User: The target is a CHAP domain-containing protein from Gammaproteobacteria, possibly just one domain of it: MDVSKFSQLLAKITRTTSTQKCARSIRVALQSSGAKIQQHPVAASDWGNTLQKLGFTKIMPQFDRPQKGDIYIIKATSKHSYGHIAGYSGSDWVSDFKQRTYDVYKDKKVTYEYYRLPN

The starting antibody Fv is: VH: EVQLVESGGGLVQPGGSLRLSCAASGFNFGSYDMNWVRQAPGKGLEWVSYIHRTGSDIYYADSVKGRFTISRDNAKNSLYLQMNSLRAEDTAVYYCARERWTPTSPDNGYSFEYWGQGTLVTVSS VL: DIVMTQSPLSLPVTPGEPASISCRSSQSLEDEFDNNNLDWYLQKPGQSPQLLIYLADDRYSGVPDRFSGSGSGTDFTLKISRVEAEDVGVYYCMQSYNLFTFGQGTRLEIK

Predicted structure:
């Protein structure tokens, strides 16, 4: 999987309002960058194992110093059953739109998982 | 101290052109999305244009599309608005505004946290 | 396009009394993350606008606690619990759900 290409594809996603397809947007960018994804969950919350099969390592969140190609997941809650997933383009956290910040939910009591592709 | 200083306003005839500048200091200009907002004399605020911190994404209000061009030079800490084909209804004080958040901020929002003092553009025969 | 409508457009107030300003949007400003993408700004006479409230109910740093925001979806309110002379000016709501649109403004005056 080409991290530079993944990051470049994320950077092309615009600021427009979310289309509620964050997992699909990340999947398409990963596949277009050479990721082989045979099976994947629908919900962003469940993507941890899929990312690890692609060679990502779960690490402590690095939101103060993100690197190109980092991916984070917000786990499902009772109100948000799909959770959220976004990748770092080098300048923005990007899902199905360019986000202002990683911390998107009004309810701040959510669980983050953070993934990085080792060098 | 965060400062935004607009310049380049003045009197111009309809159909004319004018280039506004906004000089930024006291913060890392290249980390922030920037906007232009205008206010016609005695009237309310109207958003004009947006530019992403990298310059990659640009949006305009319908009233100015095709006539105005926003740009930035992060090496010079400067934001610009090139205004062409000016009309009487473009007469306003023009403000530059900095959005509040960066990608590493722990909160969300799209608020205009800092504003310049404004520069007056008058379009009149 | 999202239309923002404020009421009243003019609000004379006796000092020390409360004030309330309404803002309505033509469509919901609540996003999939439960944020209500509405800000309140104050423009004092002869000054640039200043941020008061963001995300409908979050007070910006340094803003006195007599200012509060509330509401969700399409209906929002700014309240000033006890108006002071320094609060005079024009109050604007702004949606940030899809780009940016301001309300027409509410002029608060001391009577």
């Amino acid at each position: 999987m080409d991290v530079s290409k993944f990051s470049q594809l994320l950077a092309k996603i615009t600021r427009t309002t979310s289309t509620q397809k964050c997992a699909r947007s990340i999947r398409v960018a990963l596949q277009s960058s050479g990721a082989k994804i045979q099976q994947h969950p629908v919900a962003a919350s469940d993507w941890g194992n899929t990312l690890q099969k692609l060679g990502f390592t779960k690490i402590m969140p690095q939101f103060d110093r993100p690197q190109k190609g980092d991916i984070y997941i917000i786990k499902a809650t009772s109100k948000h059953s799909y959770g959220h997933i976004a990748g770092y383009s080098g300048s923005d956290w990007v899902s199905d739109f360019k986000q202002r910040t990683y911390d998107v939910y009004k309810d701040k009591k959510v669980t983050y998982e953070y993934y990085r592709l080792p060098n | 101290e965060v400062q935004l200083v607009e310049s380049g306003g003045g009197l111009v005839q309809p159909g004319g052109s004018l280039r506004l500048s906004c000089a930024a200091s006291g913060f890392n200009f290249g980390s922030y999305d920037m906007n232009w907002v205008r206010q016609a004399p005695g009237k309310g605020l109207e958003w004009v244009s947006y530019i992403h911190r990298t310059g990659s994404d640009i949006y305009y209000a319908d009233s100015v599309k095709g006539r105005f061009t926003i740009s930035r030079d992060n090496a010079k800490n400067s934001l610009y608005l090139q205004m062409n084909s000016l009309r009487a209804e473009d007469t306003a004080v023009y403000y530059c505004a900095r959005e509040r958040w960066t990608p590493t901020s722990p909160d969300n929002g799209y608020s205009f946290e800092y504003w310049g003092q404004g520069t007056l553009v008058t379009v009149s025969s | 396009d999202i239309v923002m409508t404020q009421s009243p457009l003019s609000l004379p107030v006796t000092p020390g009394e409360p004030a309330s300003i309404s803002c309505r949007s033509s469509q919901s400003l609540e996003d999939e993350f439960d944020n209500n993408n509405l800000d309140w700004y104050l423009q004092k006479p002869g000054q640039s606008p200043q941020l008061l409230i963001y995300l409908a109910d979050d007070r910006y740093s340094g803003v006195p606690d007599r200012f509060s925001g509330s509401g969700s979806g399409t209906d929002f309110t700014l309240k000033i619990s006890r108006v002071e002379a320094e609060d005079v000016g024009v109050y604007y709501c702004m949606q940030s759900y899809n780009l940016f649109t301001f309300g027409q403004g509410t002029r608060l005056e001391i009577k």

Where does it sit?

Model: Mostly on target loops. With each chain numbered sequentially, the heavy chain meets target Arg15, Asp92, Lys98 and Arg100, while the light chain reaches target Gln20, Lys79, Phe97 and Val104 through Lys106. All structures and binding effects here are computed, and none has been tested experimentally.

User: What does heavy Asp107Gly do in the first round?

Model: It is predicted to improve binding and becomes the parent, the design that further edits build on. The aspartate in CDR-H3 lies near the like-charged target Asp103. Glycine hydrogen-bonds through its backbone to target Thr101 and Asp103, so removing the repulsion probably lets the loop settle closer.

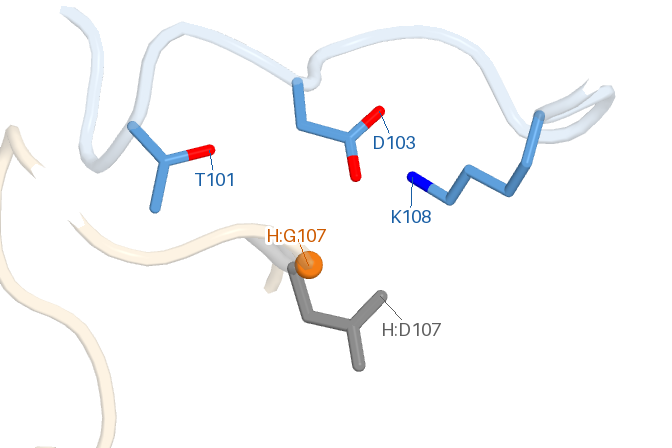
Heavy Asp107Gly near target Thr101, Asp103 and Lys108, with the old side chain gray, the new one orange and target residues blue. In every panel, a dashed line is a polar contact in that particular model; the discussion ignores those that don't recur across predictions.

User: And heavy Pro103Ala?

Model: The ranking is essentially unchanged, so the parent stays. This CDR-H3 proline rests against target Asp92 and makes a backbone hydrogen bond to Trp93. Alanine only grazes that area, suggesting those contacts count for little.

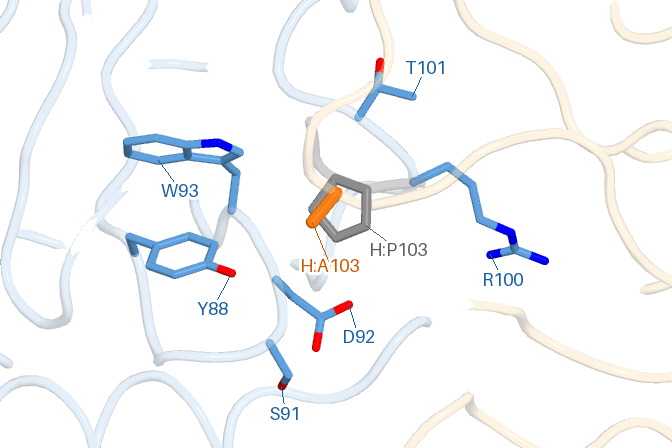
Heavy Pro103Ala with target Ser91, Asp92, Trp93 and Arg100.

User: What about heavy Trp101Leu + light Glu32Arg?

Model: The pair ranks higher and is carried forward. In CDR-H3, leucine keeps tryptophan's contact with target Thr101 and also packs against Arg100. In CDR-L1, arginine hydrogen-bonds to target Ser18 and Gln20, much as glutamate does, and adds a salt bridge to Asp96. A positive charge plausibly suits that acidic neighbor, but neither edit can be credited alone.

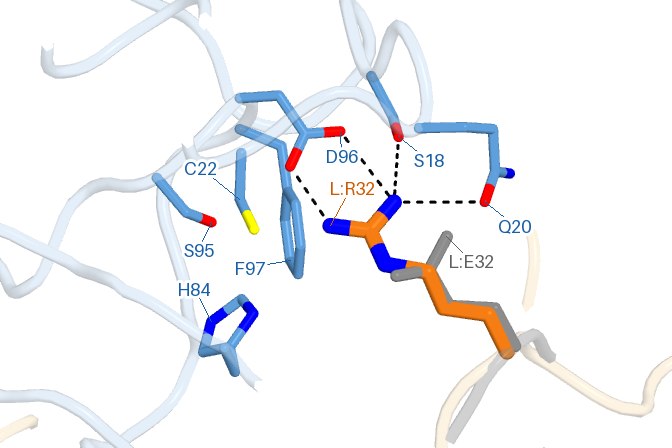
Light Glu32Arg with target Ser18, Gln20, Asp96 and Phe97.

User: How does heavy Tyr110Asn fare?

Model: It ranks about level and is not kept. The CDR-H3 tyrosine lies against target Arg15 and Arg100. Asparagine loses Arg15 but hydrogen-bonds to Arg100, while heavy Asp33 and Tyr50 form polar contacts with Arg15, which may compensate.

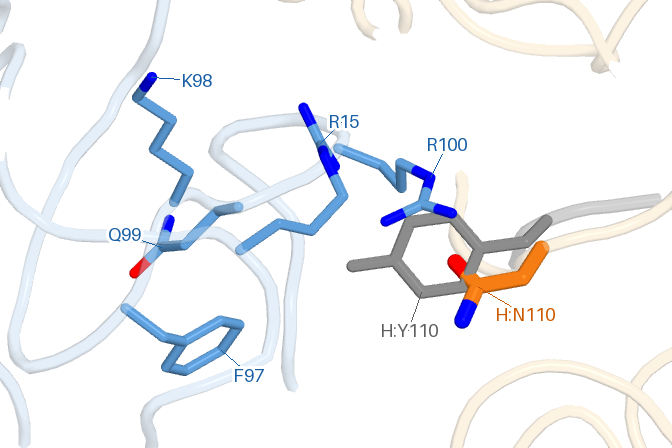
Heavy Tyr110Asn with target Arg15, Lys98 and Arg100.

User: What if heavy Pro103Ala is made on the current parent?

Model: Predicted binding again holds steady, and the parent remains. Here both proline and alanine merely skim the target around Asp92 and Arg100, so there is little to lose.

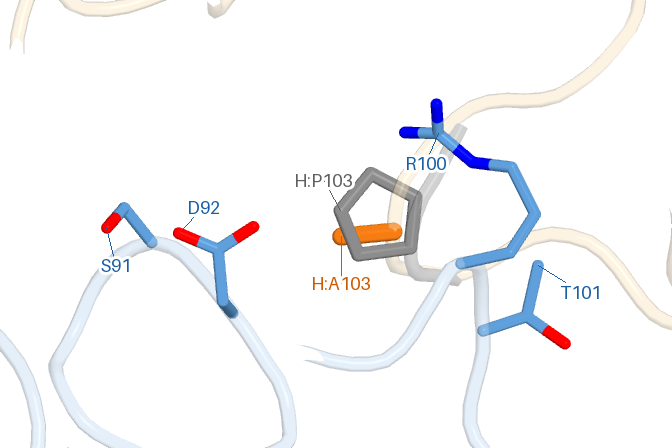
Heavy Pro103Ala beside target Ser91, Asp92, Arg100 and Thr101.

User: And heavy Tyr110Glu + light Asn35Tyr?

Model: This combination is predicted to impair binding and is dropped. Glutamate forms a salt bridge with target Arg100 but gives up the packing on Arg15. In CDR-L1, tyrosine replaces asparagine's hydrogen bond to the target Val104 backbone with bonds to Tyr105, Lys106 and Lys108. These look favorable, but heavy Leu101 loses its packing and heavy Gly107 its bond to target Thr101. CDR-H3 may be displaced, though which edit is responsible is unclear.

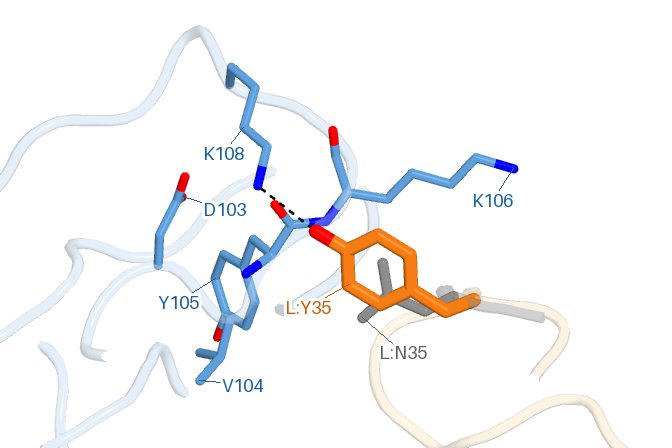
Light Asn35Tyr with target Val104, Tyr105, Lys106 and Lys108.

User: What comes of heavy Arg53Thr + heavy Thr104Asn + heavy Ser105Arg + light Asp34Asn?

Model: The design ranks far lower, leaving the parent in place. In CDR-H2, Arg53's salt bridge to target Asp92 and hydrogen bond to the Ser91 backbone disappear. In CDR-L1, Asp34's salt bridge to target Lys79 and hydrogen bond to His80 go too. Heavy Asn104 gains a bond to the target Phe63 backbone, while heavy Arg105, like serine, hardly reaches the target. The lost charge pairs are the likeliest cause, though no edit is isolated.

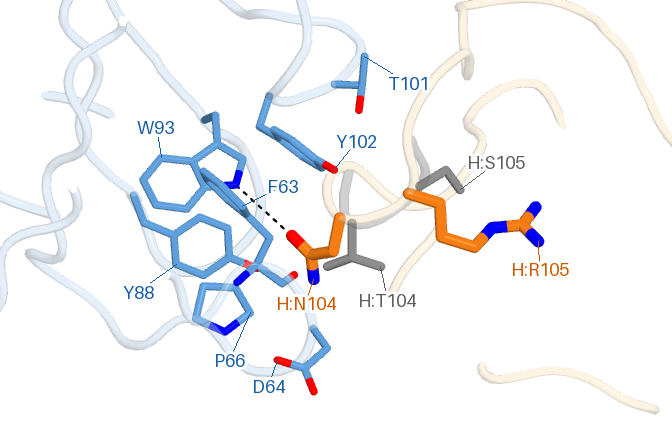
Heavy Thr104Asn + heavy Ser105Arg with target Phe63, Asp64, Pro66 and Tyr102.

User: And light Asp57Glu + light Leu99Arg?

Model: No real change is predicted, so neither is adopted. Glutamate in CDR-L2 preserves the salt bridge to target Lys106, which apparently accepts either acid. In CDR-L3, leucine just brushes target Thr16, and arginine finds no lasting partner.

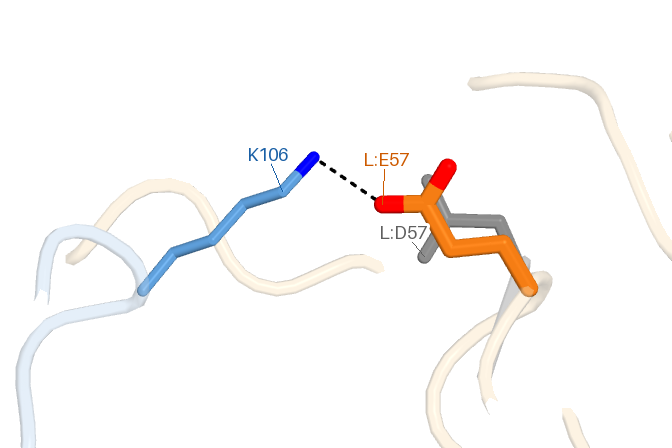
Light Asp57Glu with target Lys106.

User: Does heavy Ser31Thr matter?

Model: It ranks alongside the parent, which stays. Neither side chain at this CDR-H1 position holds a contact with the target, so the extra methyl group has little to act on.

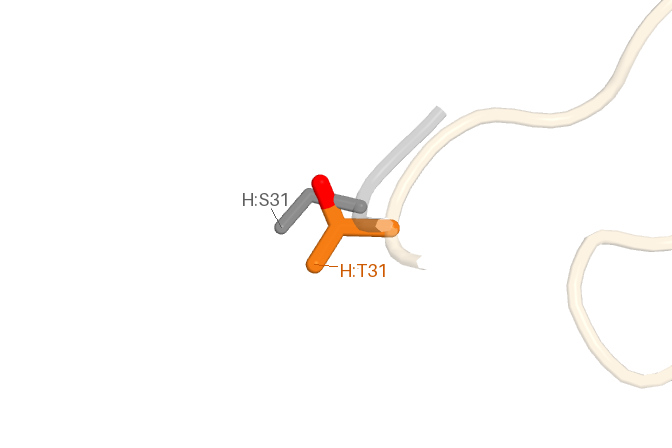
Heavy Ser31Thr, with no target residue near enough to draw.

User: What about heavy Leu101Phe + heavy Pro106Ala + heavy Gly107Ile + light Phe33Pro?

Model: These are predicted to impair binding severely and are discarded. The complex cannot be modeled reliably, so only the old contacts offer clues. Light Phe33 nestles against target His84, Phe97, Val104 and Tyr105 and makes a backbone hydrogen bond with Lys106. Proline has neither the aromatic ring nor a backbone NH. Isoleucine may crowd heavy Gly107's close approach, and phenylalanine may disturb heavy Leu101's packing, whereas heavy Pro106 has little contact to lose. The blame cannot be apportioned.

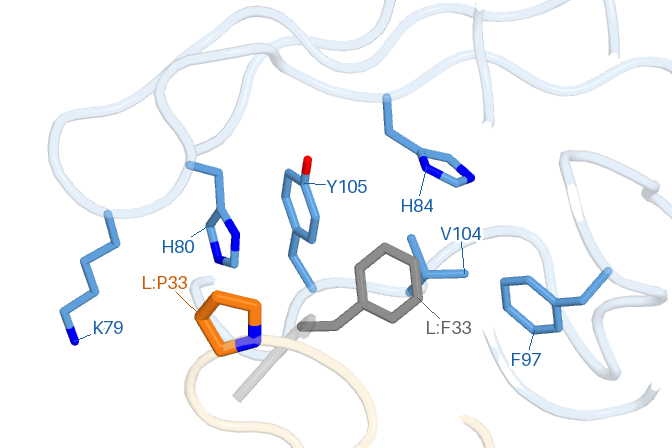
Light Phe33Pro with target His84, Phe97, Val104 and Tyr105.

User: And heavy Pro103Ala + heavy Ser105Ala + light Tyr60Ala + light Phe100Tyr?

Model: This set ranks higher and becomes the parent. In CDR-L3, tyrosine retains phenylalanine's packing against target Arg15 and adds a hydrogen bond, as its hydroxyl allows. Both heavy positions remain marginal to the interface, and light position 60 has no stable contact before or after. The new bond is a plausible source of the gain, but Phe100Tyr is not tried alone.

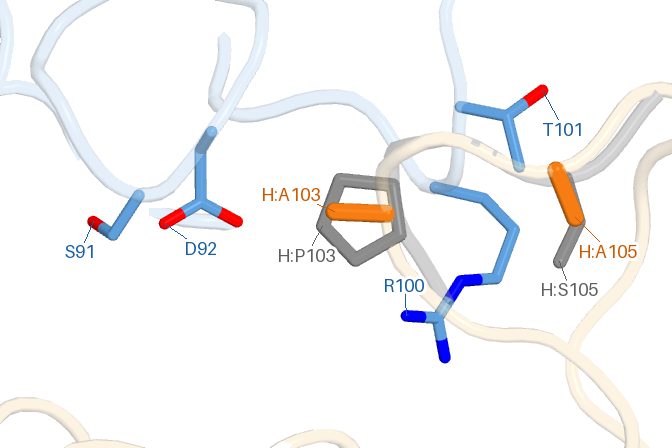
Heavy Pro103Ala + heavy Ser105Ala with target Ser91, Asp92, Arg100 and Thr101.

User: What does heavy Thr104Ser do?

Model: It leaves predicted binding about the same and is not retained. Threonine in CDR-H3 leans on target Pro66, and the smaller serine loses that contact, which seems dispensable.

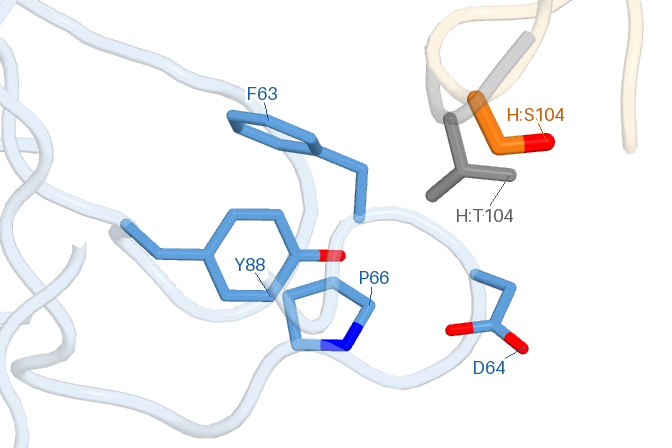
Heavy Thr104Ser with target Phe63, Asp64 and Pro66.

User: And heavy Gly107Asn + heavy Tyr110Lys?

Model: Together they rank lower, so the parent stands. Asparagine keeps the backbone bond to target Asp103 but loses the one to Thr101. Lysine brings a positive charge against target Arg100 and no longer packs on Arg15, nor do heavy Tyr50 and Tyr59. Either edit could be responsible.

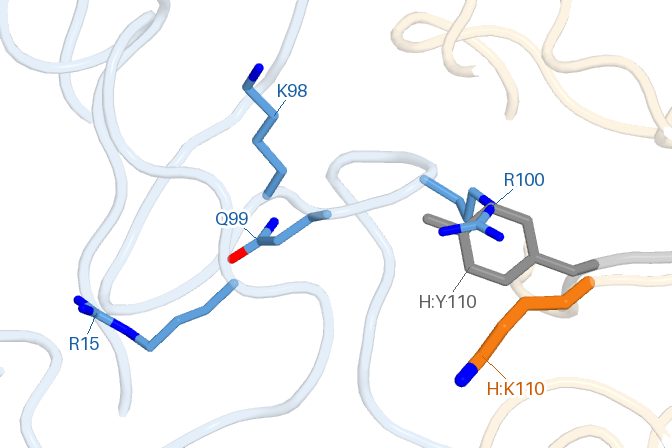
Heavy Tyr110Lys with target Arg15, Lys98 and Arg100.

User: What about heavy Gly107Pro?

Model: It is predicted to impair binding and is set aside. Glycine's backbone bonds to target Thr101 and Asp103 both vanish. Proline is uncharged, so avoiding repulsion appears insufficient: the position probably also needs a flexible backbone with a free NH.

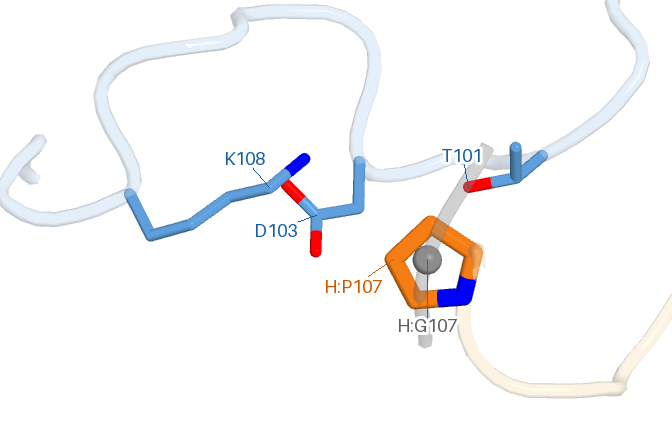
Heavy Gly107Pro near target Thr101, Asp103 and Lys108.

User: Which design is best overall?

Model: The one carrying heavy Trp101Leu + Pro103Ala + Ser105Ala + Asp107Gly and light Glu32Arg + Tyr60Ala + Phe100Tyr. It ranks far higher than the start, and its interface is predicted with confidence: VH: EVQLVESGGGLVQPGGSLRLSCAASGFNFGSYDMNWVRQAPGKGLEWVSYIHRTGSDIYYADSVKGRFTISRDNAKNSLYLQMNSLRAEDTAVYYCARERLTATAPGNGYSFEYWGQGTLVTVSS VL: DIVMTQSPLSLPVTPGEPASISCRSSQSLEDRFDNNNLDWYLQKPGQSPQLLIYLADDRASGVPDRFSGSGSGTDFTLKISRVEAEDVGVYYCMQSYNLYTFGQGTRLEIK

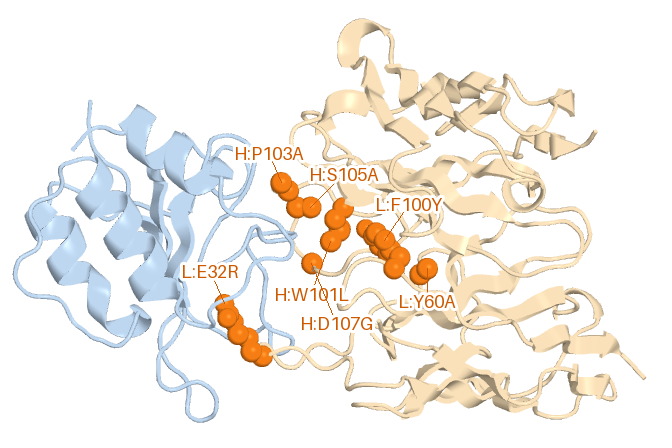
The whole final complex, with the target pale blue, the binder pale orange and side chains that differ from the start as orange spheres.

User: So what does this target want from a binder?

Model: The predictions most clearly favor glycine at heavy 107, with its backbone against target Thr101 and Asp103. The best model also matches charges: heavy Asp33 and Glu99 with target Arg100, heavy Asp57 with Lys98, heavy Arg53 with Asp92, light Arg32 with Asp96, light Asp34 with Lys79, and an acid at light 57 with Lys106.

Light Phe33 supplies an aromatic ring for the patch around target Phe97, and heavy Leu101 packs on Thr101. Tyrosines at heavy 50, 59 and 110 and light 100 surround target Arg15, although heavy 110 tolerates asparagine. Heavy 31, 103 and 104 accept small changes.

The predictions disfavor aspartate or proline at heavy 107. Less certainly, since these edits come in groups, they argue against a charge at heavy 110, tyrosine at light 35, and giving up heavy Arg53, light Phe33 or light Asp34.